# Designing a nanobody against a four-helix bundle protein

The target is a four-helix bundle protein from Bacteroidota.

Target sequence: MGTKIINEYNRSDSPLHRKSYEFSIRIVNMVKYIKCSAKEYALTNQVLRSGTAIGALVREAEFAQSSSDFINKLSVALKECNETFYWLNLLRDTDSINDKEADSMLQDCNELTAILVASVKTAKQRNNK

Starting nanobody, numbered sequentially along the chain: QVQLVESGGGMVQPGGSLRLSCAASGFTFSSAFMSWVRRAPGKGPEWVSSIRSDGGRTLYADSVKGRFTISRDNAKNTLYLQMNSLKPEDTALYYCAKIDLTYSGYNDDWGQGTQVTVSS

Here is the predicted structure of the unmutated complex.
Amino acid sequence: MGTKIINEYNRSDSPLHRKSYEFSIRIVNMVKYIKCSAKEYALTNQVLRSGTAIGALVREAEFAQSSSDFINKLSVALKECNETFYWLNLLRDTDSINDKEADSMLQDCNELTAILVASVKTAKQRNNK
Amino acid sequence: QVQLVESGGGMVQPGGSLRLSCAASGFTFSSAFMSWVRRAPGKGPEWVSSIRSDGGRTLYADSVKGRFTISRDNAKNTLYLQMNSLKPEDTALYYCAKIDLTYSGYNDDWGQGTQVTVSS
Repeated sequence: MGTKIINEYNRSDSPLHRKSYEFSIRIVNMVKYIKCSAKEYALTNQVLRSGTAIGALVREAEFAQSSSDFINKLSVALKECNETFYWLNLLRDTDSINDKEADSMLQDCNELTAILVASVKTAKQRNNK
Repeated sequence: QVQLVESGGGMVQPGGSLRLSCAASGFTFSSAFMSWVRRAPGKGPEWVSSIRSDGGRTLYADSVKGRFTISRDNAKNTLYLQMNSLKPEDTALYYCAKIDLTYSGYNDDWGQGTQVTVSS
């Protein structure tokens, strides 16, 4: 997690940008581990897409062309948090990860959700005309 | 029904300290991920800090890291925020929040907030 690439591309001091990228890294590493250890490919591909999409959407929101576009990008990021929550629980409930591993990832996902909820509510409040 | 009641706000000079409390009821507090969120005048909500259900991991916004400490007492169903080295930009209404992912979206429950005012 302290790689030169991460440090060079961590351009924002915001917790949302930094933590969503760190979460993406954790998702990628978890998926690599599960594919090797449990040979589970279908669910891991799903969580890989949803888990890394959060950070991608957060980055896209920086270049939003309107307040509505910004709200849309972060709202979709919240949907990806919800989908990632689903896949992580399913991976735990089908024994691809244990309770401790799942709890660690689920709490990270919930941290992002708390930040995103505040950000979306702020944006909607300013855009409410 | 989830109830969250904040207290401990007030007026303080820059550099001062305050300790916020949040009394929780209507849910299993010891199983809940909890957050502090603040709303400065004329601004929307800003996430401040979060704590895992067992108190084992804490997270902070960069603007408060090193100055604020979140904690919880699961036996008393109470969430705390110790605020040290307060600055005028910390002036806000501070909310205790329970924000949870669900299979169908998320639930958020907020208290009524406690006002913190930092001014000379």

However plausible, all structures and binding effects here are computed rather than measured.

## Step 1: R52L and Y103S

Problem: Which way does predicted affinity move with the swaps R52L and Y103S?

Solution: Sharply downward. The starting design remains the template, our best so far. Its Arg52 hydrogen-bonds to target Gln107 and salt-bridges target Asp108, while its Tyr103 rests against target Phe85, Tyr86 and Asn89. The variant cannot be placed reliably, but leucine could make neither polar link.

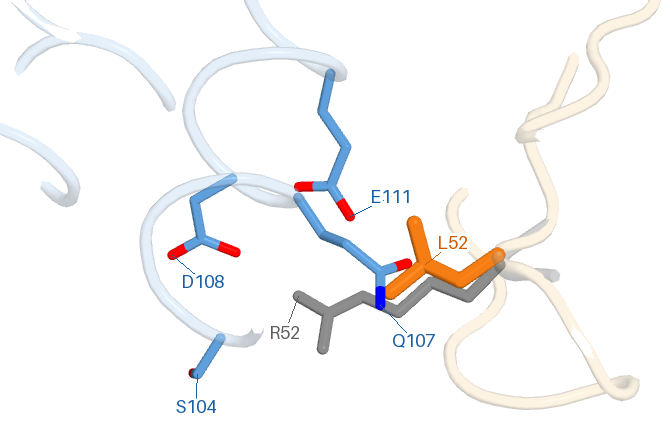
R52L is overlaid on the template's pose, with the old side chain gray, the new orange, and target residues including Gln107 and Asp108 blue. Here and below, any dashes link polar atoms that lie close in one sampled model; the description keeps to bonds found in a majority of the models.

## Step 2: Y106N and D108S

Problem: Is the Y106N, D108S variant expected to bind worse?

Solution: Yes, far worse, with no dependable pose. Binder Tyr106 covers target Val117, and binder Asp108 pairs with target Lys121. The smaller, neutral replacements probably sacrifice both contacts.

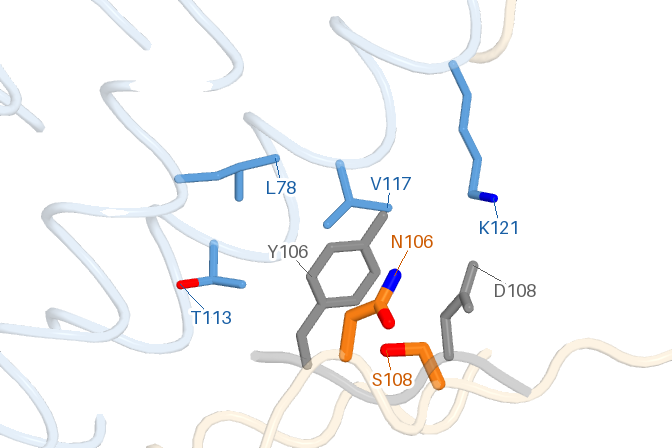
Y106N and D108S are overlaid near target Val117 and Lys121.

## Step 3: F33G and R52Y

Problem: Should you prioritize making F33G with R52Y?

Solution: No; predicted binding falls steeply, and the pose is uncertain. Glycine removes the ring that binder Phe33 lays against target Asn110 and Glu111, and tyrosine lacks the charge that suits target Asp108.

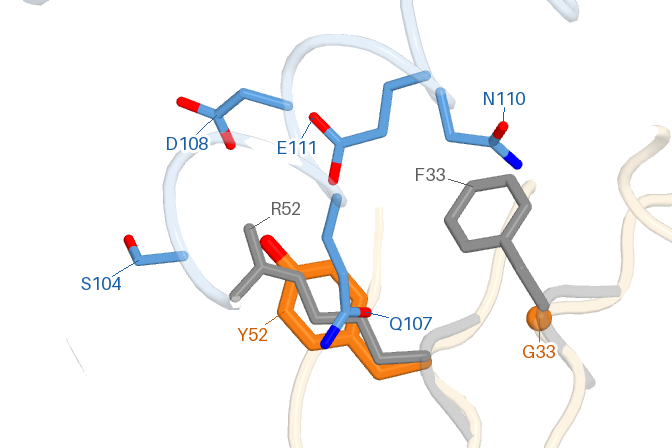
F33G and R52Y are overlaid near target Asp108, Asn110 and Glu111.

## Step 4: F33Y and I99W

Problem: Where do F33Y and I99W take computed affinity?

Solution: Far downward, leaving no convincing pose. Binder Ile99 fits against target Ala114 and Val117, its backbone bonding to target Asn110. Tryptophan may be too bulky there, though the hydroxyl added at binder position 33 could also interfere.

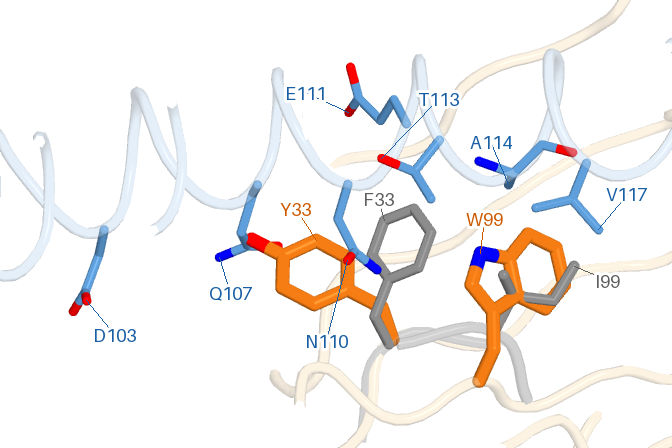
F33Y and I99W are overlaid near target Asn110, Ala114 and Val117.

## Step 5: L101F and Y106M

Problem: Do L101F and Y106M weaken modelled binding?

Solution: Yes, greatly, and the binder's placement is unresolved. Binder Leu101 nestles among target Cys81, Asn82, Phe85, Cys109 and Thr113. A rigid ring may crowd that pocket, while methionine may cover target Val117 less well than tyrosine.

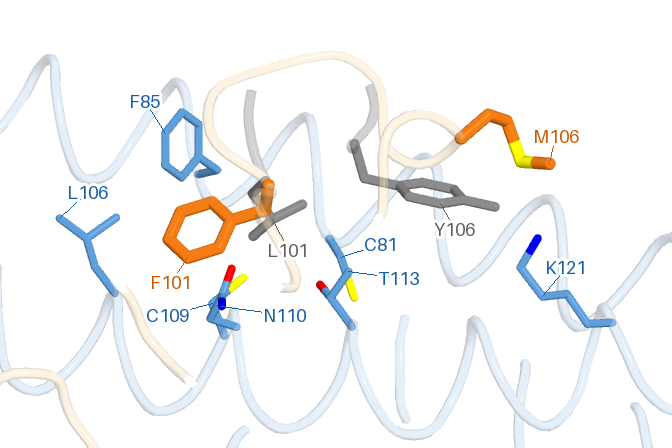
L101F and Y106M are overlaid near target Cys81, Phe85 and Thr113.

## Step 6: S53R and L59A

Problem: Does S53R with L59A deserve priority?

Solution: Yes; predicted binding rises greatly, making this the template. In the CDR2 loop, Ser53 only grazes target Gln107, whereas Arg53 makes a backbone hydrogen bond to it and a salt bridge to target Asp103. Binder Ala59 gives up most of leucine's contact with target Glu111. The new charge pair plausibly helps, but this step cannot separate the swaps.

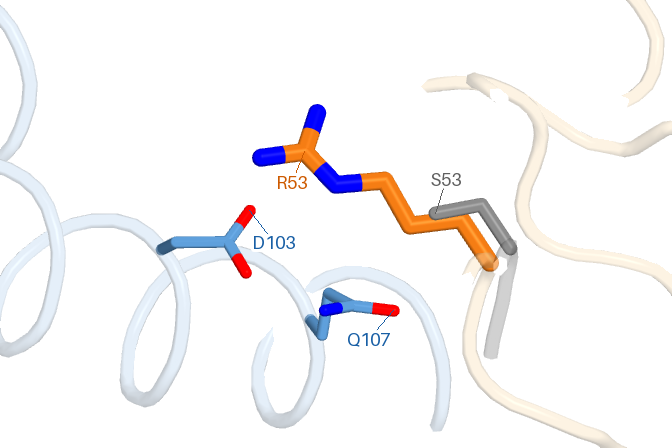
S53R appears with target Asp103 and Gln107.

## Step 7: T102K and Y106M

Problem: How does predicted affinity respond to T102K and Y106M?

Solution: It drops sharply. Binder Thr102 bonds to target Asn82 through its backbone, which lysine could also do, while methionine again replaces the ring over target Val117. Without a trustworthy pose, the cause stays open.

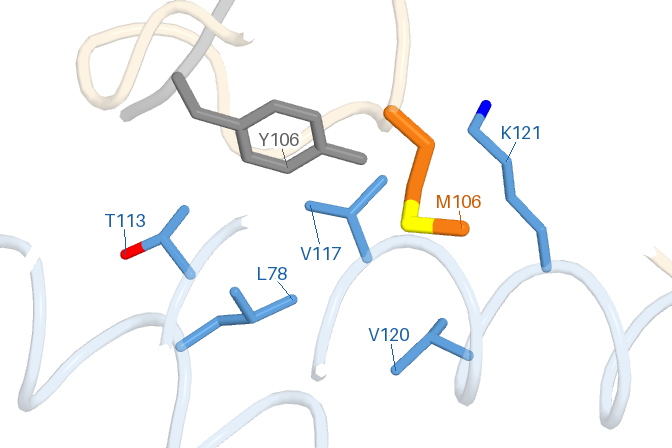
Y106M is overlaid near target Leu78 and Val117.

## Step 8: Y103F and G105D

Problem: Is the Y103F, G105D variant predicted to bind worse?

Solution: Yes, much worse, with no settled pose. Binder Tyr103 only skims the target in this template, but binder Gly105 makes a backbone hydrogen bond to target Asn82. Aspartate may disturb a loop shape that flexible glycine permits.

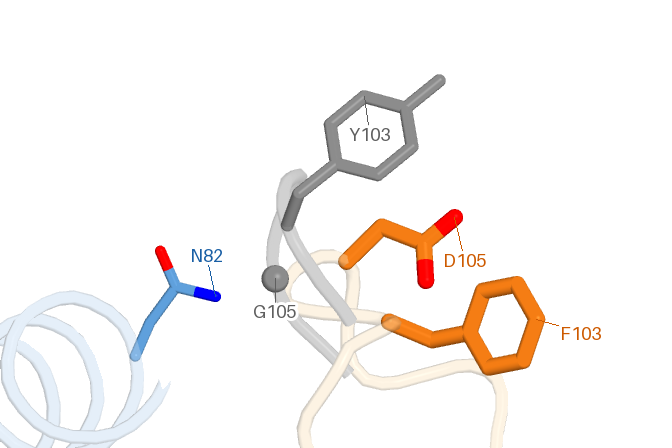
Y103F and G105D are overlaid near target Asn82.

## Step 9: F33S and L101H

Problem: Should F33S with L101H go on your shortlist?

Solution: No; computed binding falls heavily, and the pose is unreliable. Serine removes the ring beside target Asn110 and Glu111, while histidine may fit poorly in the pocket by target Phe85.

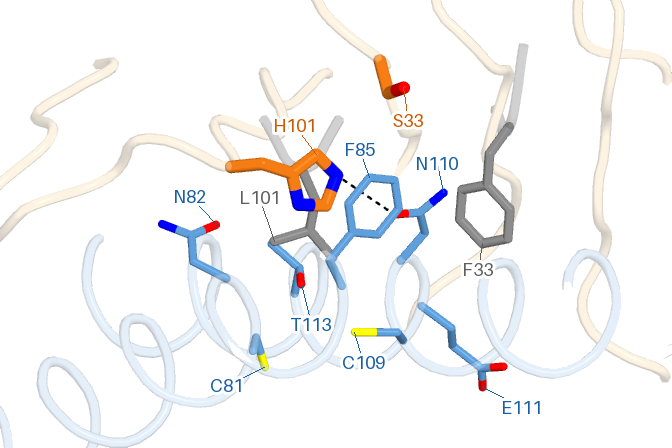
F33S and L101H appear with target Phe85, Asn110 and Glu111.

## Step 10: S35R and R52P

Problem: Which way do S35R and R52P push modelled affinity?

Solution: Far downward, without a credible pose. Binder Ser35 brushes target Ala114, where arginine may lack room. Proline cannot reproduce binder Arg52's links to target Asp108 and the backbone of target Ser104.

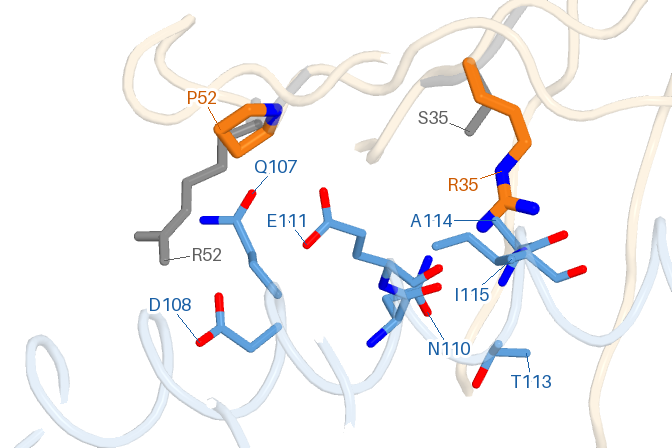
S35R and R52P are overlaid near target Asp108 and Ala114.

## Step 11: T102N and Y106F

Problem: Should you expect weaker binding from T102N with Y106F?

Solution: Yes, predicted binding is far weaker. Binder Asn102 keeps the backbone bond to target Asn82, and binder Phe106 reaches target Leu78 as well as Val117. Binder Arg53 loses its bond to target Gln107, but these modest changes hardly explain the drop.

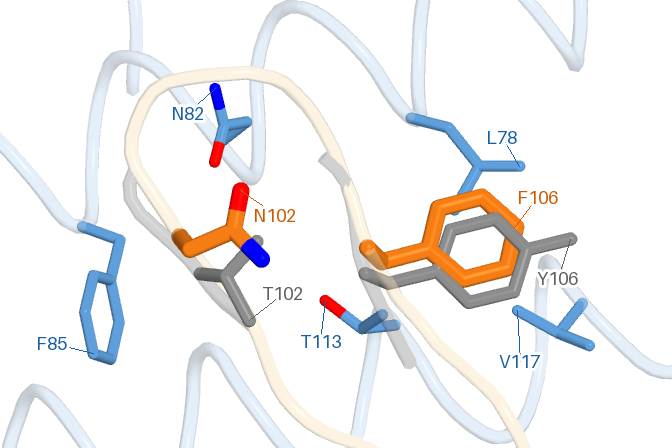
T102N and Y106F appear with target Leu78, Asn82 and Val117.

## Step 12: R52Q and Y106W

Problem: Is R52Q with Y106W worth prioritizing?

Solution: No; predicted binding falls. Binder Gln52 still lies against target Gln107 but loses arginine's links to target Ser104 and Asp108. Binder Trp106 adds contact with target Leu78, apparently too little to compensate.

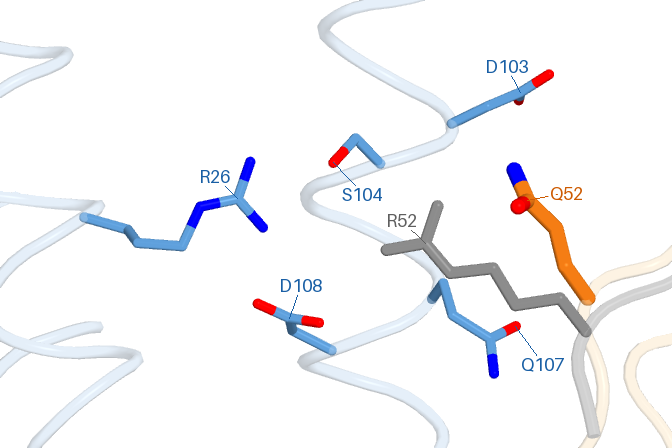
R52Q appears with target Ser104, Gln107 and Asp108.

## Step 13: A59L and Y103F

Problem: Where does computed affinity go with A59L and Y103F?

Solution: Downward. Both positions move from glancing to closer contact: binder Leu59 with target Lys19 and Glu111, and binder Phe103 with target Phe85, Tyr86 and Asn89. Extra packing does not explain a loss, though nonpolar leucine may suit its charged neighbours poorly.

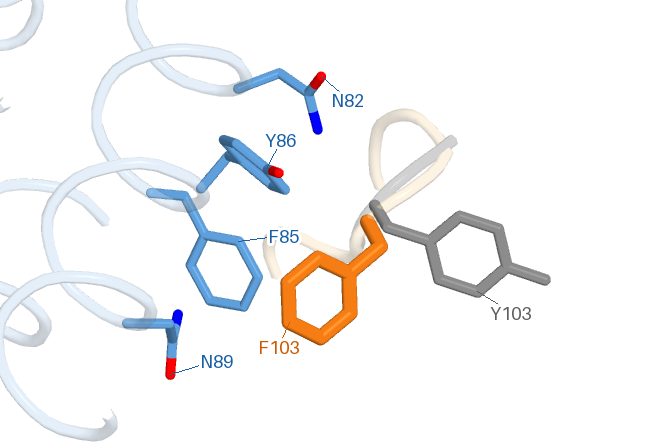
Y103F appears with target Phe85, Tyr86 and Asn89.

## Step 14: I99L and T102V

Problem: Is modelled binding worse with I99L and T102V?

Solution: Yes, far worse. Binder Leu99 extends its contact from target Ala114 to Thr113 and Val117. However, binder positions 99, 102 and 53 lose their backbone bonds to target Asn110, Asn82 and Gln107, respectively. Even similarly sized side chains may displace a backbone.

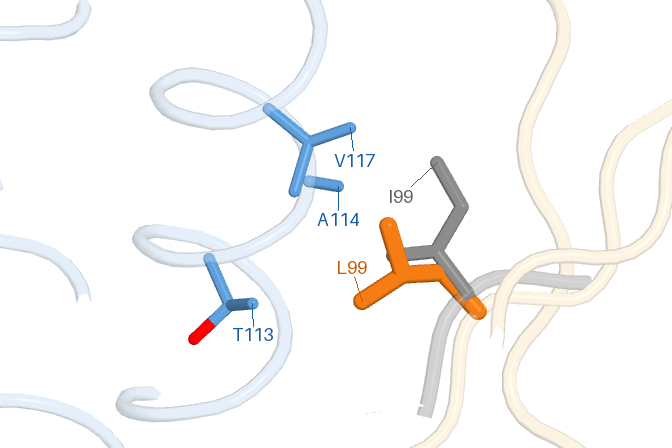
I99L appears with target Thr113, Ala114 and Val117.

## Step 15: R52P and L101Y

Problem: Should you favor making R52P with L101Y?

Solution: No; predicted binding falls steeply. Binder Pro52 forfeits the salt bridge to target Asp108. Binder Tyr101 gains a hydrogen bond to target Thr113 but loses the backbone bond to target Asn110. The pose shifts, separating binder Phe33 from target Glu111 and binder Trp47 from target Pro15.

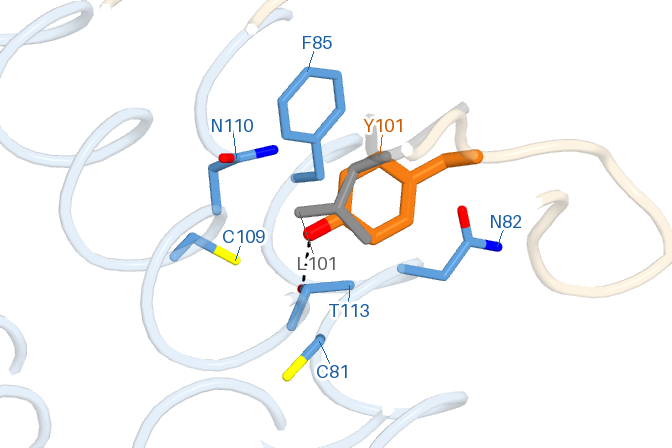
L101Y appears with target Phe85, Asn110 and Thr113.

## Step 16: R57Y and S104R

Problem: In which direction do R57Y and S104R move predicted affinity?

Solution: Sharply downward. Binder Arg57 salt-bridges target Asp108, whereas tyrosine finds no lasting contact. Binder position 104 merely grazes target Asn82 either way. The missing charge pair may matter, as may bonds lost from binder Arg39 and Arg53 to target Gln125 and Gln107.

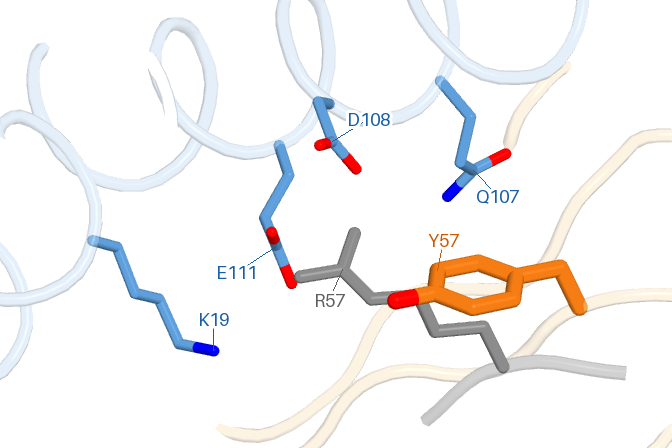
R57Y appears with target Asp108 and Glu111.

## Step 17: L101Q and Y103N

Problem: Is the L101Q, Y103N variant expected to bind worse?

Solution: No, better, and it becomes the template. Binder Gln101 keeps most of leucine's pocket contacts and adds hydrogen bonds to target Asn82 and Thr113, while binder Asn103 stays peripheral. Binder positions 59, 99 and 100 gain packing, although 53 and 99 lose backbone bonds. Glutamine plausibly satisfies the pocket's polar groups, but neither swap is tested alone.

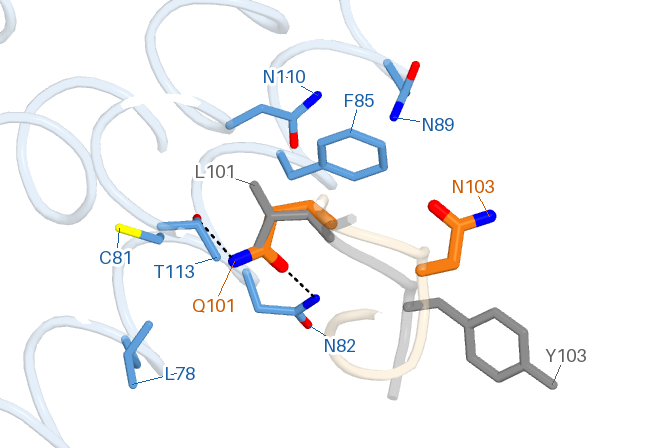
L101Q and Y103N appear with target Asn82, Phe85 and Thr113.

## What this target wants

The best design carries S53R, L59A, L101Q and Y103N, and is predicted to bind far better than the start.

Final sequence: QVQLVESGGGMVQPGGSLRLSCAASGFTFSSAFMSWVRRAPGKGPEWVSSIRRDGGRTAYADSVKGRFTISRDNAKNTLYLQMNSLKPEDTALYYCAKIDQTNSGYNDDWGQGTQVTVSS

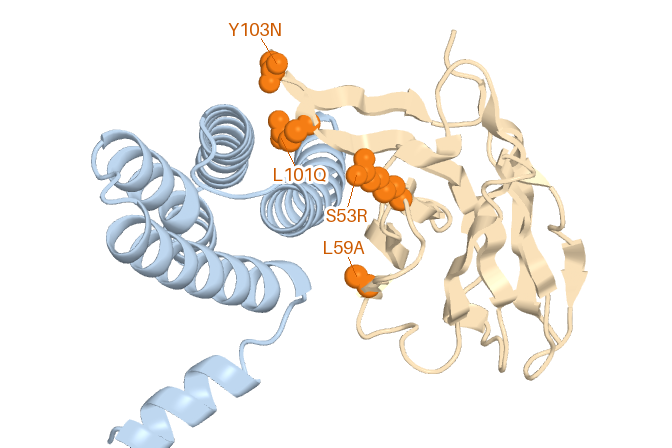
The final complex shows the target in pale blue and the binder in pale orange, with changed side chains as orange spheres.

The predictions favor positive charge in CDR2: Arg52, Arg53 and Arg57 face the target's acidic Asp103, Asp108 and Glu111, with a small alanine at binder position 59.

In CDR3, they favor Ile99 against target Ala114, Tyr106 over target Val117, and a ringless side chain at 101, perhaps best one that hydrogen-bonds. Binder Thr102 and Gly105 hold target Asn82 through their backbones, and binder Asp108 pairs with target Lys121.

Elsewhere, the binder's Phe33, Pro45, Trp47 and Trp110 supply packing, while its Arg39 and Asp62 meet target Gln125 and Arg18. Of these, only Phe33 is ever varied.

The predictions discourage removing binder Arg52 or Arg57, putting rings at 101, or chasing extra packing for its own sake. Because every step pairs two swaps, each of these preferences remains an inference.